Substitutions in a minibinder against a DUF3788 family protein

The target was a DUF3788 family protein from Bacillota.

Target sequence: MQWSDLYSKENEPTEEQIRQFVAVPYWNELTVYLQQTYQIQPKLFYSGCRMDAGNWLGWNVNYKKSGKSICTLYPKEGYFVALIPVGSKEIDEAELLMPHLTAYTQKIFGQTTLGHYGKSLALEITSESILQDVKVLTALRVDTKLN

Starting binder sequence: ETTATADPNTNNATLRVDGEEFPVHREPDPDMVRFVGEAPEGYEDEVAAALRKAFGISEADPLFFEERR

This is the structural model for those sequences.
């Protein structure tokens, strides 16, 4: 069942419905971590984007702090995608962090196109170790010394 | 026909889709290209192309168009 088929633009999901669809503990662990660590609340948006085989289609959960996106979470059946911006000023430190992160995250970082604004890493959260990588990358995003 | 006109003094733009106008706001995030607004279903690619043209955004940078109810 595709996420966007279940919750159309006119049918915004509740937090419980998202948790039930994603059905892994990493969702709650990350959302609680982000809200408590950075003192932020989620905002839900709907995307009609069909690019990248529809990976971005449907309702998503955005976290911002001080006008900057920390990450955006895309529900999937049995996992989720965390989209994490690495700004142009943060690229060098992110490169220094890569040897300490999972091979999966290193692969995604290397494969992601560097644009004018940096990179936006799309990580599939399928394990606790990948979830820990997300925590590291969001911390880099929030660190004012690196902006 | 889908076009976009950026307001040079703000983060706002106007989308025109087949003669109908839709307001769009560009998020001020310095590290993402993200727009919030509404558009007719089925015009997602045309909307993205129009916004890239209006704001000078290359294909190397992902563009996100989001709606909020």
């Amino acid at each position: 069942m595709q996420w966007s088929d279940l919750y159309s633009k006119e049918n915004e999901p509740t937090e419980e419905q998202i948790r039930q669809f994603v059905a892994v503990p990493y969702w709650n662990e990350l959302t609680v971590y982000l809200q408590q660590t950075y003192q932020i609340q989620p905002k839900l948006f709907y995307s009609g984007c069909r690019m990248d085989a529809g990976n971005w289609l449907g309702w998503n959960v955005n976290y911002k702090k001080s006008g900057k996106s920390i990450c955006t979470l895309y529900p999937k059946e049995g996992y989720f995608v965390a989209l994490i911006p690495v700004g142009s000023k943060e690229i060098d430190e992110a490169e220094l962090l890569m040897p300490h992160l999972t091979a999966y995250t290193q692969k995604i970082f290397g494969q992601t196109t560097l644009g004018h604004y940096g990179k936006s890493l799309a990580l599939e959260i399928t394990s606790e170790s990948i979830l820990q990588d997300v925590k590291v990358l969001t911390a880099l995003r929030v660190d004012t010394k690196l902006n | 026909e889908t076009t976009a006109t950026a307001d040079p003094n703000t983060n706002n733009a106007t989308l025109r889709v087949d003669g109908e106008e839709f307001p769009v706001h560009r998020e001020p995030d310095p590290d993402m290209v993200r727009f919030v607004g509404e558009a007719p279903e089925g015009y997602e690619d045309e909307v993205a192309a129009a916004l890239r043209k209006a704001f000078g955004i290359s294909e190397a940078d992902p563009l996100f168009f989001e709606e909020r109810r």

All structures and binding outcomes described here were computed, not measured.

Next to the starting design, the variant changing binder glutamate 41 to asparagine and phenylalanine 64 to leucine was predicted to bind far worse. Glu41 had only grazed target Arg50, while Phe64, on strand 5, had rested against target Leu83. The variant could not be placed reliably on the target. Leucine may have been too small to replace the ring, but neither substitution was tested alone.

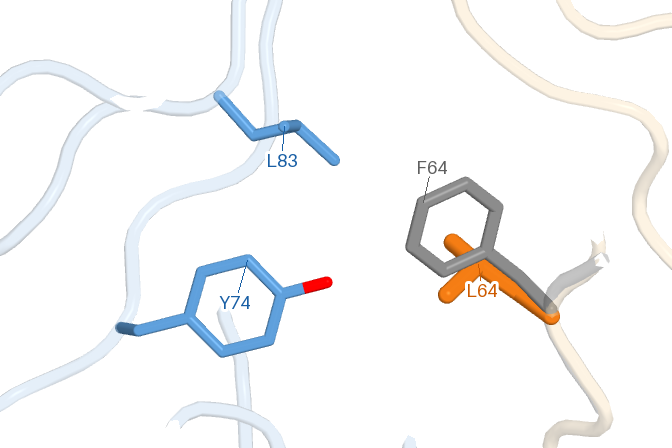
Phenylalanine 64 to leucine, overlaid on the earlier pose near target Tyr74 and Leu83, with the old side chain gray, the new one orange and target residues blue. In every panel, a dashed line is a polar contact in that particular model; some don't hold up in repeat predictions, and the text doesn't count them.

Changing glutamate 27 to glycine, aspartate 61 to leucine and glutamate 67 to tyrosine strongly disfavored predicted binding. Binder Glu27 and Glu67 had formed salt bridges with target Lys64 and Lys9, respectively, and Asp61 had hydrogen-bonded to the backbone of target His116 and Tyr117. No dependable complex emerged, plausibly because all three carboxylates were removed.

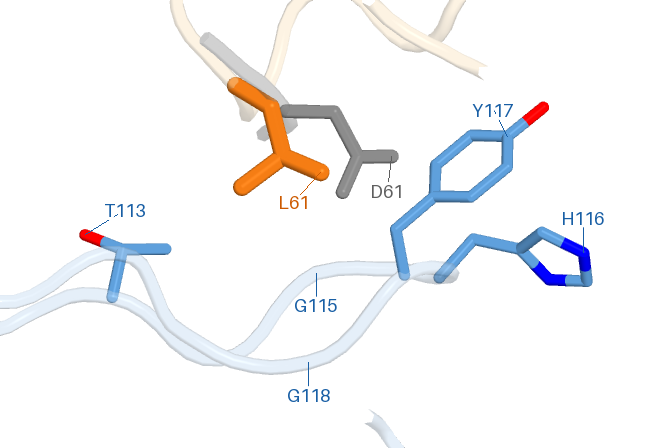
Aspartate 61 to leucine, overlaid on the earlier pose near target Gly115, His116 and Tyr117.

The combination of valine 17 to isoleucine, arginine 34 to methionine and glutamate 66 to tyrosine was a predicted loss for binding. Binder Val17 and Arg34 had made little or no contact, whereas Glu66, on strand 5, had lain against target Phe45 and hydrogen-bonded to target Asn60. Tyrosine may have fitted poorly there, though the pose was too uncertain to tell.

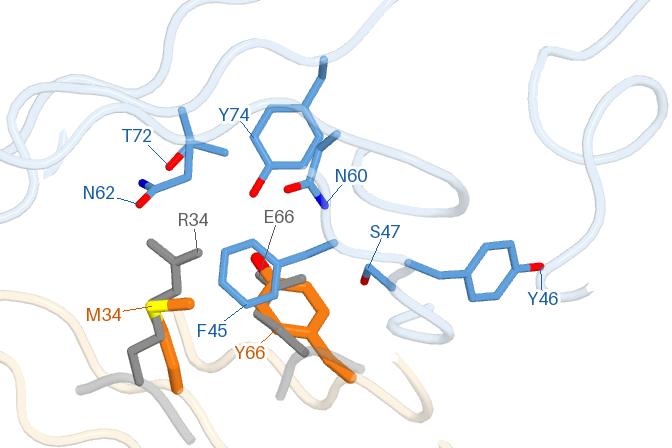
Glutamate 66 to tyrosine and arginine 34 to methionine, with target Phe45, Asn60, Asn62 and Thr72.

Relative to the starting design, methionine 32 to lysine with glutamate 44 to tyrosine seemed to disfavor complex formation in the model. Binder Met32, in a loop, had touched target Pro85, and Glu44, in the helix, had touched target Gly48. Charge beside the nonpolar proline or bulk beside the glycine might have been responsible, but no trustworthy pose was obtained.

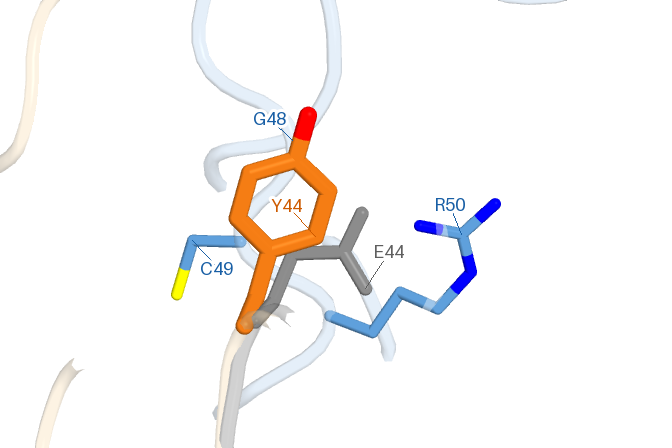
Glutamate 44 to tyrosine, overlaid on the earlier pose near target Gly48, Cys49 and Arg50.

Carrying glutamate 66 to isoleucine, the binder was greatly impaired in predicted binding. Its placement became uncertain. Isoleucine's side chain cannot hydrogen-bond to target Asn60, which suggested that a purely hydrophobic neighbor for target Phe45 was insufficient.

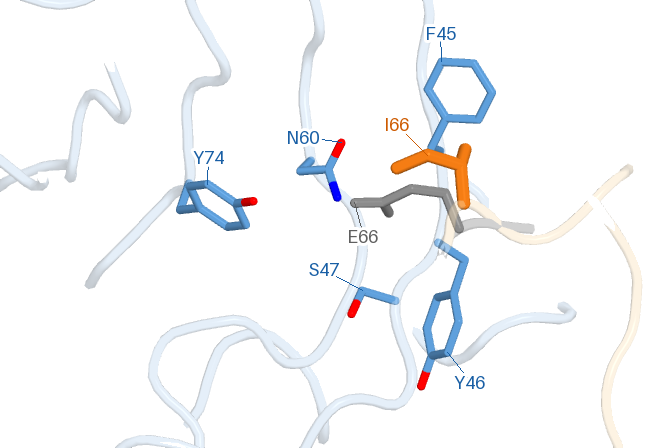
Glutamate 66 to isoleucine, overlaid on the earlier pose near target Phe45 and Asn60.

For proline 28 to asparagine, the computed verdict was favorable. Binder Pro28 had made no lasting contact and Asn28 only brushed target Gly67, so contacts did not explain the gain. Removing proline's backbone constraint may have let the surrounding acidic loop settle better. This variant became the working design.

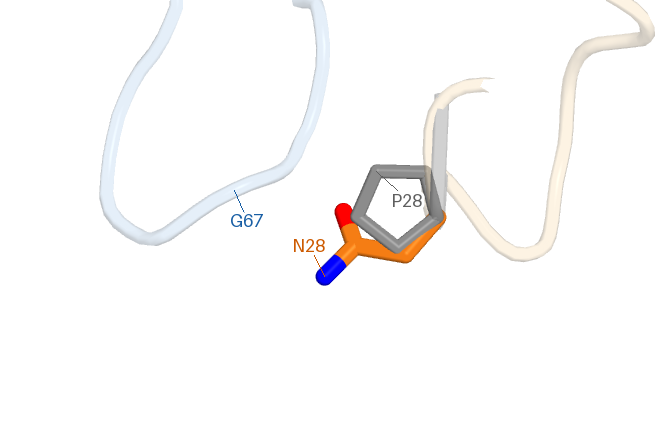
Proline 28 to asparagine, with target Gly67.

Next to the working design, the variant with arginine 34 to methionine and glutamate 66 to glutamine was predicted to bind better. On binder strand 4, Arg34 had skimmed target Asn62 and Thr72, whereas Met34 leaned on target Phe45. Gln66 preserved the contact with that ring and the hydrogen bond to target Asn60, so neither required a charge. Binder Pro30 also reached target Lys68, binder Arg68 reached target Lys43, and binder Glu41 formed a salt bridge with target Arg50. Both substitutions were carried forward, their separate contributions unknown.

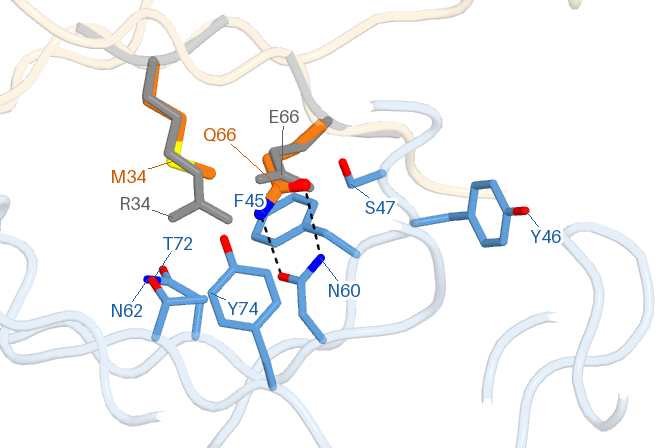
Glutamate 66 to glutamine and arginine 34 to methionine, with target Phe45, Asn60, Asn62 and Thr72.

Changing valine 33 to methionine and glutamate 67 to aspartate disfavored predicted binding. Met33 still met target Tyr117, and Asp67 retained the salt bridge to target Lys9 and the backbone hydrogen bond with target Tyr46. However, binder Arg26 lost its hydrogen bond to target Tyr117, and binder Pro30 left target Lys68. The altered side-chain lengths may have shifted the fit.

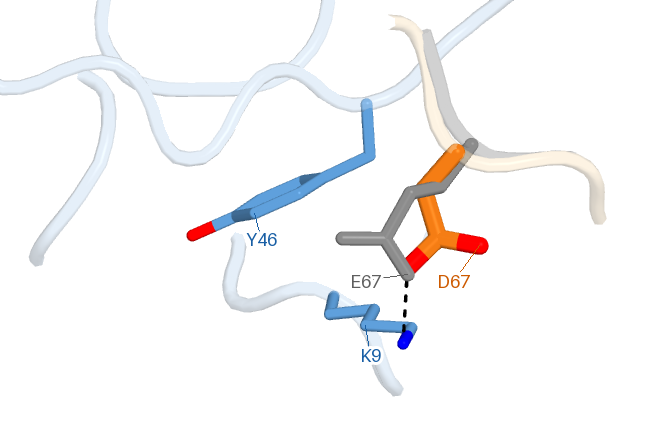
Glutamate 67 to aspartate, with target Lys9 and Tyr46.

Together, glutamate 27 to aspartate, methionine 34 to valine and alanine 60 to leucine were a predicted gain for binding. Asp27 kept the salt bridge to target Lys64, Val34 gave up the contact with target Phe45, and Leu60, in a loop, lightly touched target His116 in addition to Thr113 and Gly115. Binder Asp61 gained a hydrogen bond to that histidine, and binder Arg68 no longer held its positive charge close to target Lys43. Those last two changes may have helped, but no single substitution could be credited. This variant became the working design.

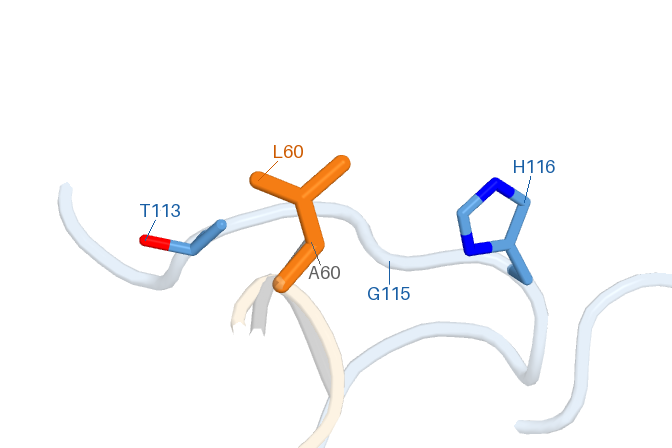
Alanine 60 to leucine, with target Thr113, Gly115 and His116.

Relative to the working design, asparagine 28 to glutamine, aspartate 61 to asparagine and glutamate 67 to aspartate seemed to strongly disfavor the modelled complex. No reliable pose remained. Asparagine accepts hydrogen bonds less strongly than aspartate, possibly loosening the hold on target His116 and Tyr117, although the changes beside target Gly67 and Lys9 could also have contributed.

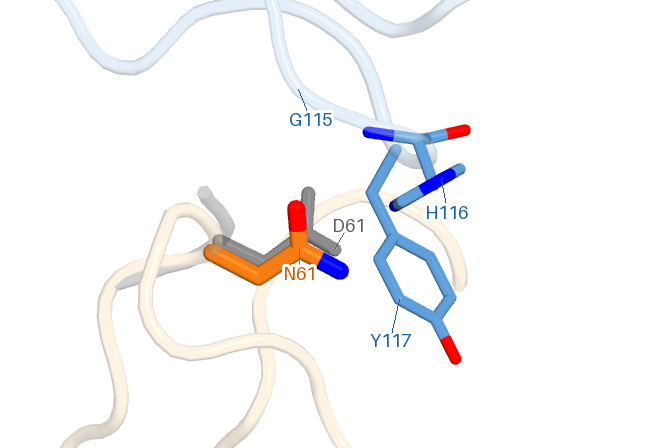
Aspartate 61 to asparagine, overlaid on the earlier pose near target Gly115, His116 and Tyr117.

Carrying glutamate 67 to leucine, the binder was severely impaired in predicted binding. Leu67, on strand 5, still lay against target Lys9 and Tyr46 and kept the backbone hydrogen bond with the latter. The salt bridge to Lys9 disappeared, making the lost charge pair the likeliest cause.

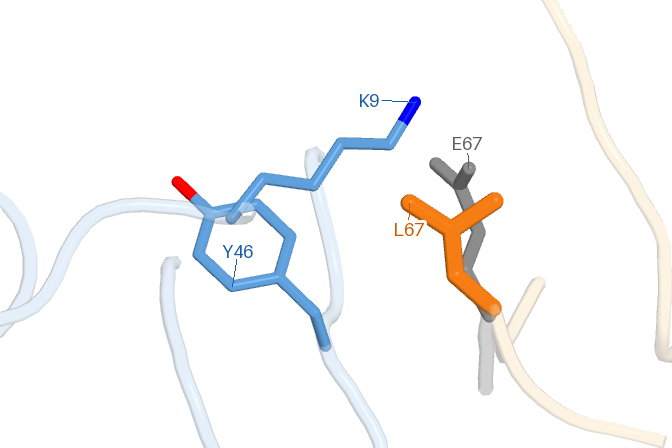
Glutamate 67 to leucine, with target Lys9 and Tyr46.

For valine 33 to proline, glutamine 66 to leucine and glutamate 67 to leucine, the computed verdict was strongly unfavorable. The binder's position was unresolved. The leucines removed the polar partners of target Asn60 and Lys9, and proline may have distorted binder strand 4 beside target Tyr117.

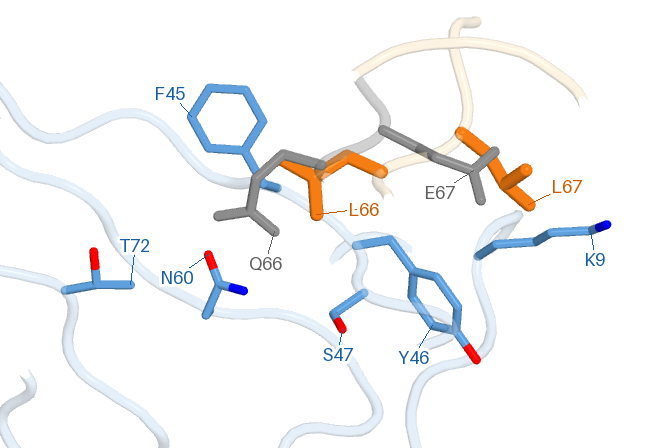
Glutamine 66 to leucine and glutamate 67 to leucine, with target Lys9, Phe45, Tyr46 and Asn60.

Next to the working design, the glutamine 66 to serine variant was expected to bind far worse. It yielded no convincing complex. Serine is polar, but was probably too short to lie along target Phe45 and reach target Asn60 as glutamine had.

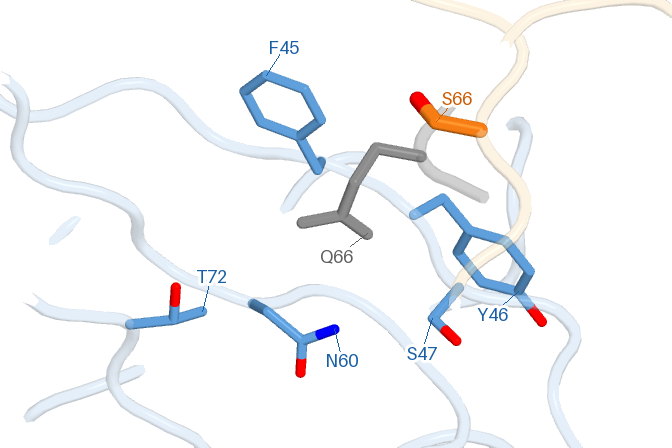
Glutamine 66 to serine, with target Phe45 and Asn60.

Changing aspartate 45 to asparagine had an essentially neutral influence on predicted binding. Asp45, in the binder's helix, had lacked a stable partner, and Asn45 merely grazed target Met51, consistent with a peripheral position. The substitution was not kept.

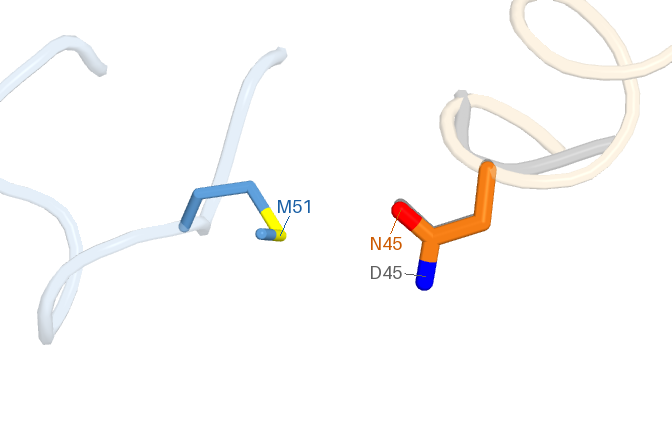
Aspartate 45 to asparagine, with target Met51.

Glutamate 67 to leucine with arginine 68 to lysine was a large predicted loss for binding. Leu67 stayed against target Tyr46 but lost target Lys9. Binder Arg68 had hydrogen-bonded to the backbone of target Leu44 and rested on target Phe45, and lysine did neither. Since Leu67 alone had been very damaging, the lysine's own cost was unclear.

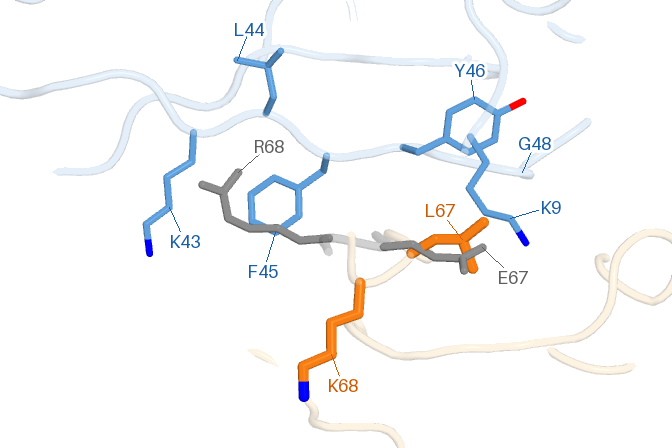
Glutamate 67 to leucine and arginine 68 to lysine, with target Lys9, Leu44, Phe45 and Tyr46.

Carrying glutamine 66 to isoleucine, the binder was greatly impaired in predicted binding. Ile66 touched target Phe45 but lost the hydrogen bond to target Asn60. Binder Val36 and Glu67 stopped packing against target Phe45 and Tyr46, respectively, and binder Arg68 approached the like charge of target Lys43. The branched, nonpolar side chain apparently disturbed its neighbors too.

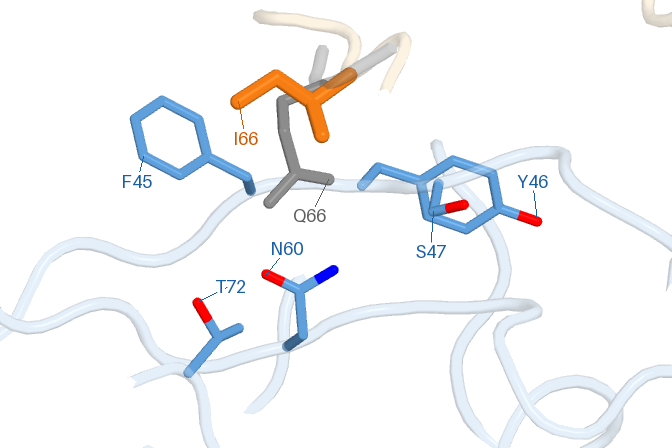
Glutamine 66 to isoleucine, with target Phe45, Tyr46 and Asn60.

The best design overall differed from the start by Asp27, Asn28, Val34, Leu60 and Gln66. It was predicted to bind far better than the starting design, with a confidently modelled interface.

Final binder sequence: ETTATADPNTNNATLRVDGEEFPVHRDNDPDMVVFVGEAPEGYEDEVAAALRKAFGISELDPLFFQERR

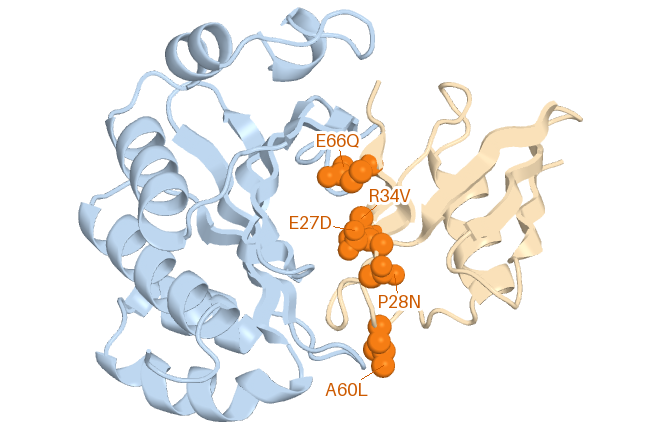
The final complex, with the target pale blue, the binder pale orange and side chains that differ from the start as orange spheres.

The predictions most clearly favored long, polar side chains at binder positions 66 and 67: glutamine or glutamate at 66 to span target Phe45 and Asn60, and glutamate at 67 to pair with target Lys9. They argued against isoleucine or serine at 66 and leucine at 67, even where packing survived, and preferred asparagine to proline at 28.

Support elsewhere came from combined substitutions or modelled contacts alone. The favored design placed acids at 27 for target Lys64, at 29 and 31 for target Arg141, and at 61 for target His116 and Tyr117. Its hydrophobic Met32, Val33, Val36 and Phe64 met target Pro85, Tyr117, Phe45 and Leu83, respectively, while its Arg26 and Arg68 supplied hydrogen bonds. Overall, the predictions favored preserving this packing and avoiding hydrophobic replacements for the side chains that made the interface's salt bridges and hydrogen bonds.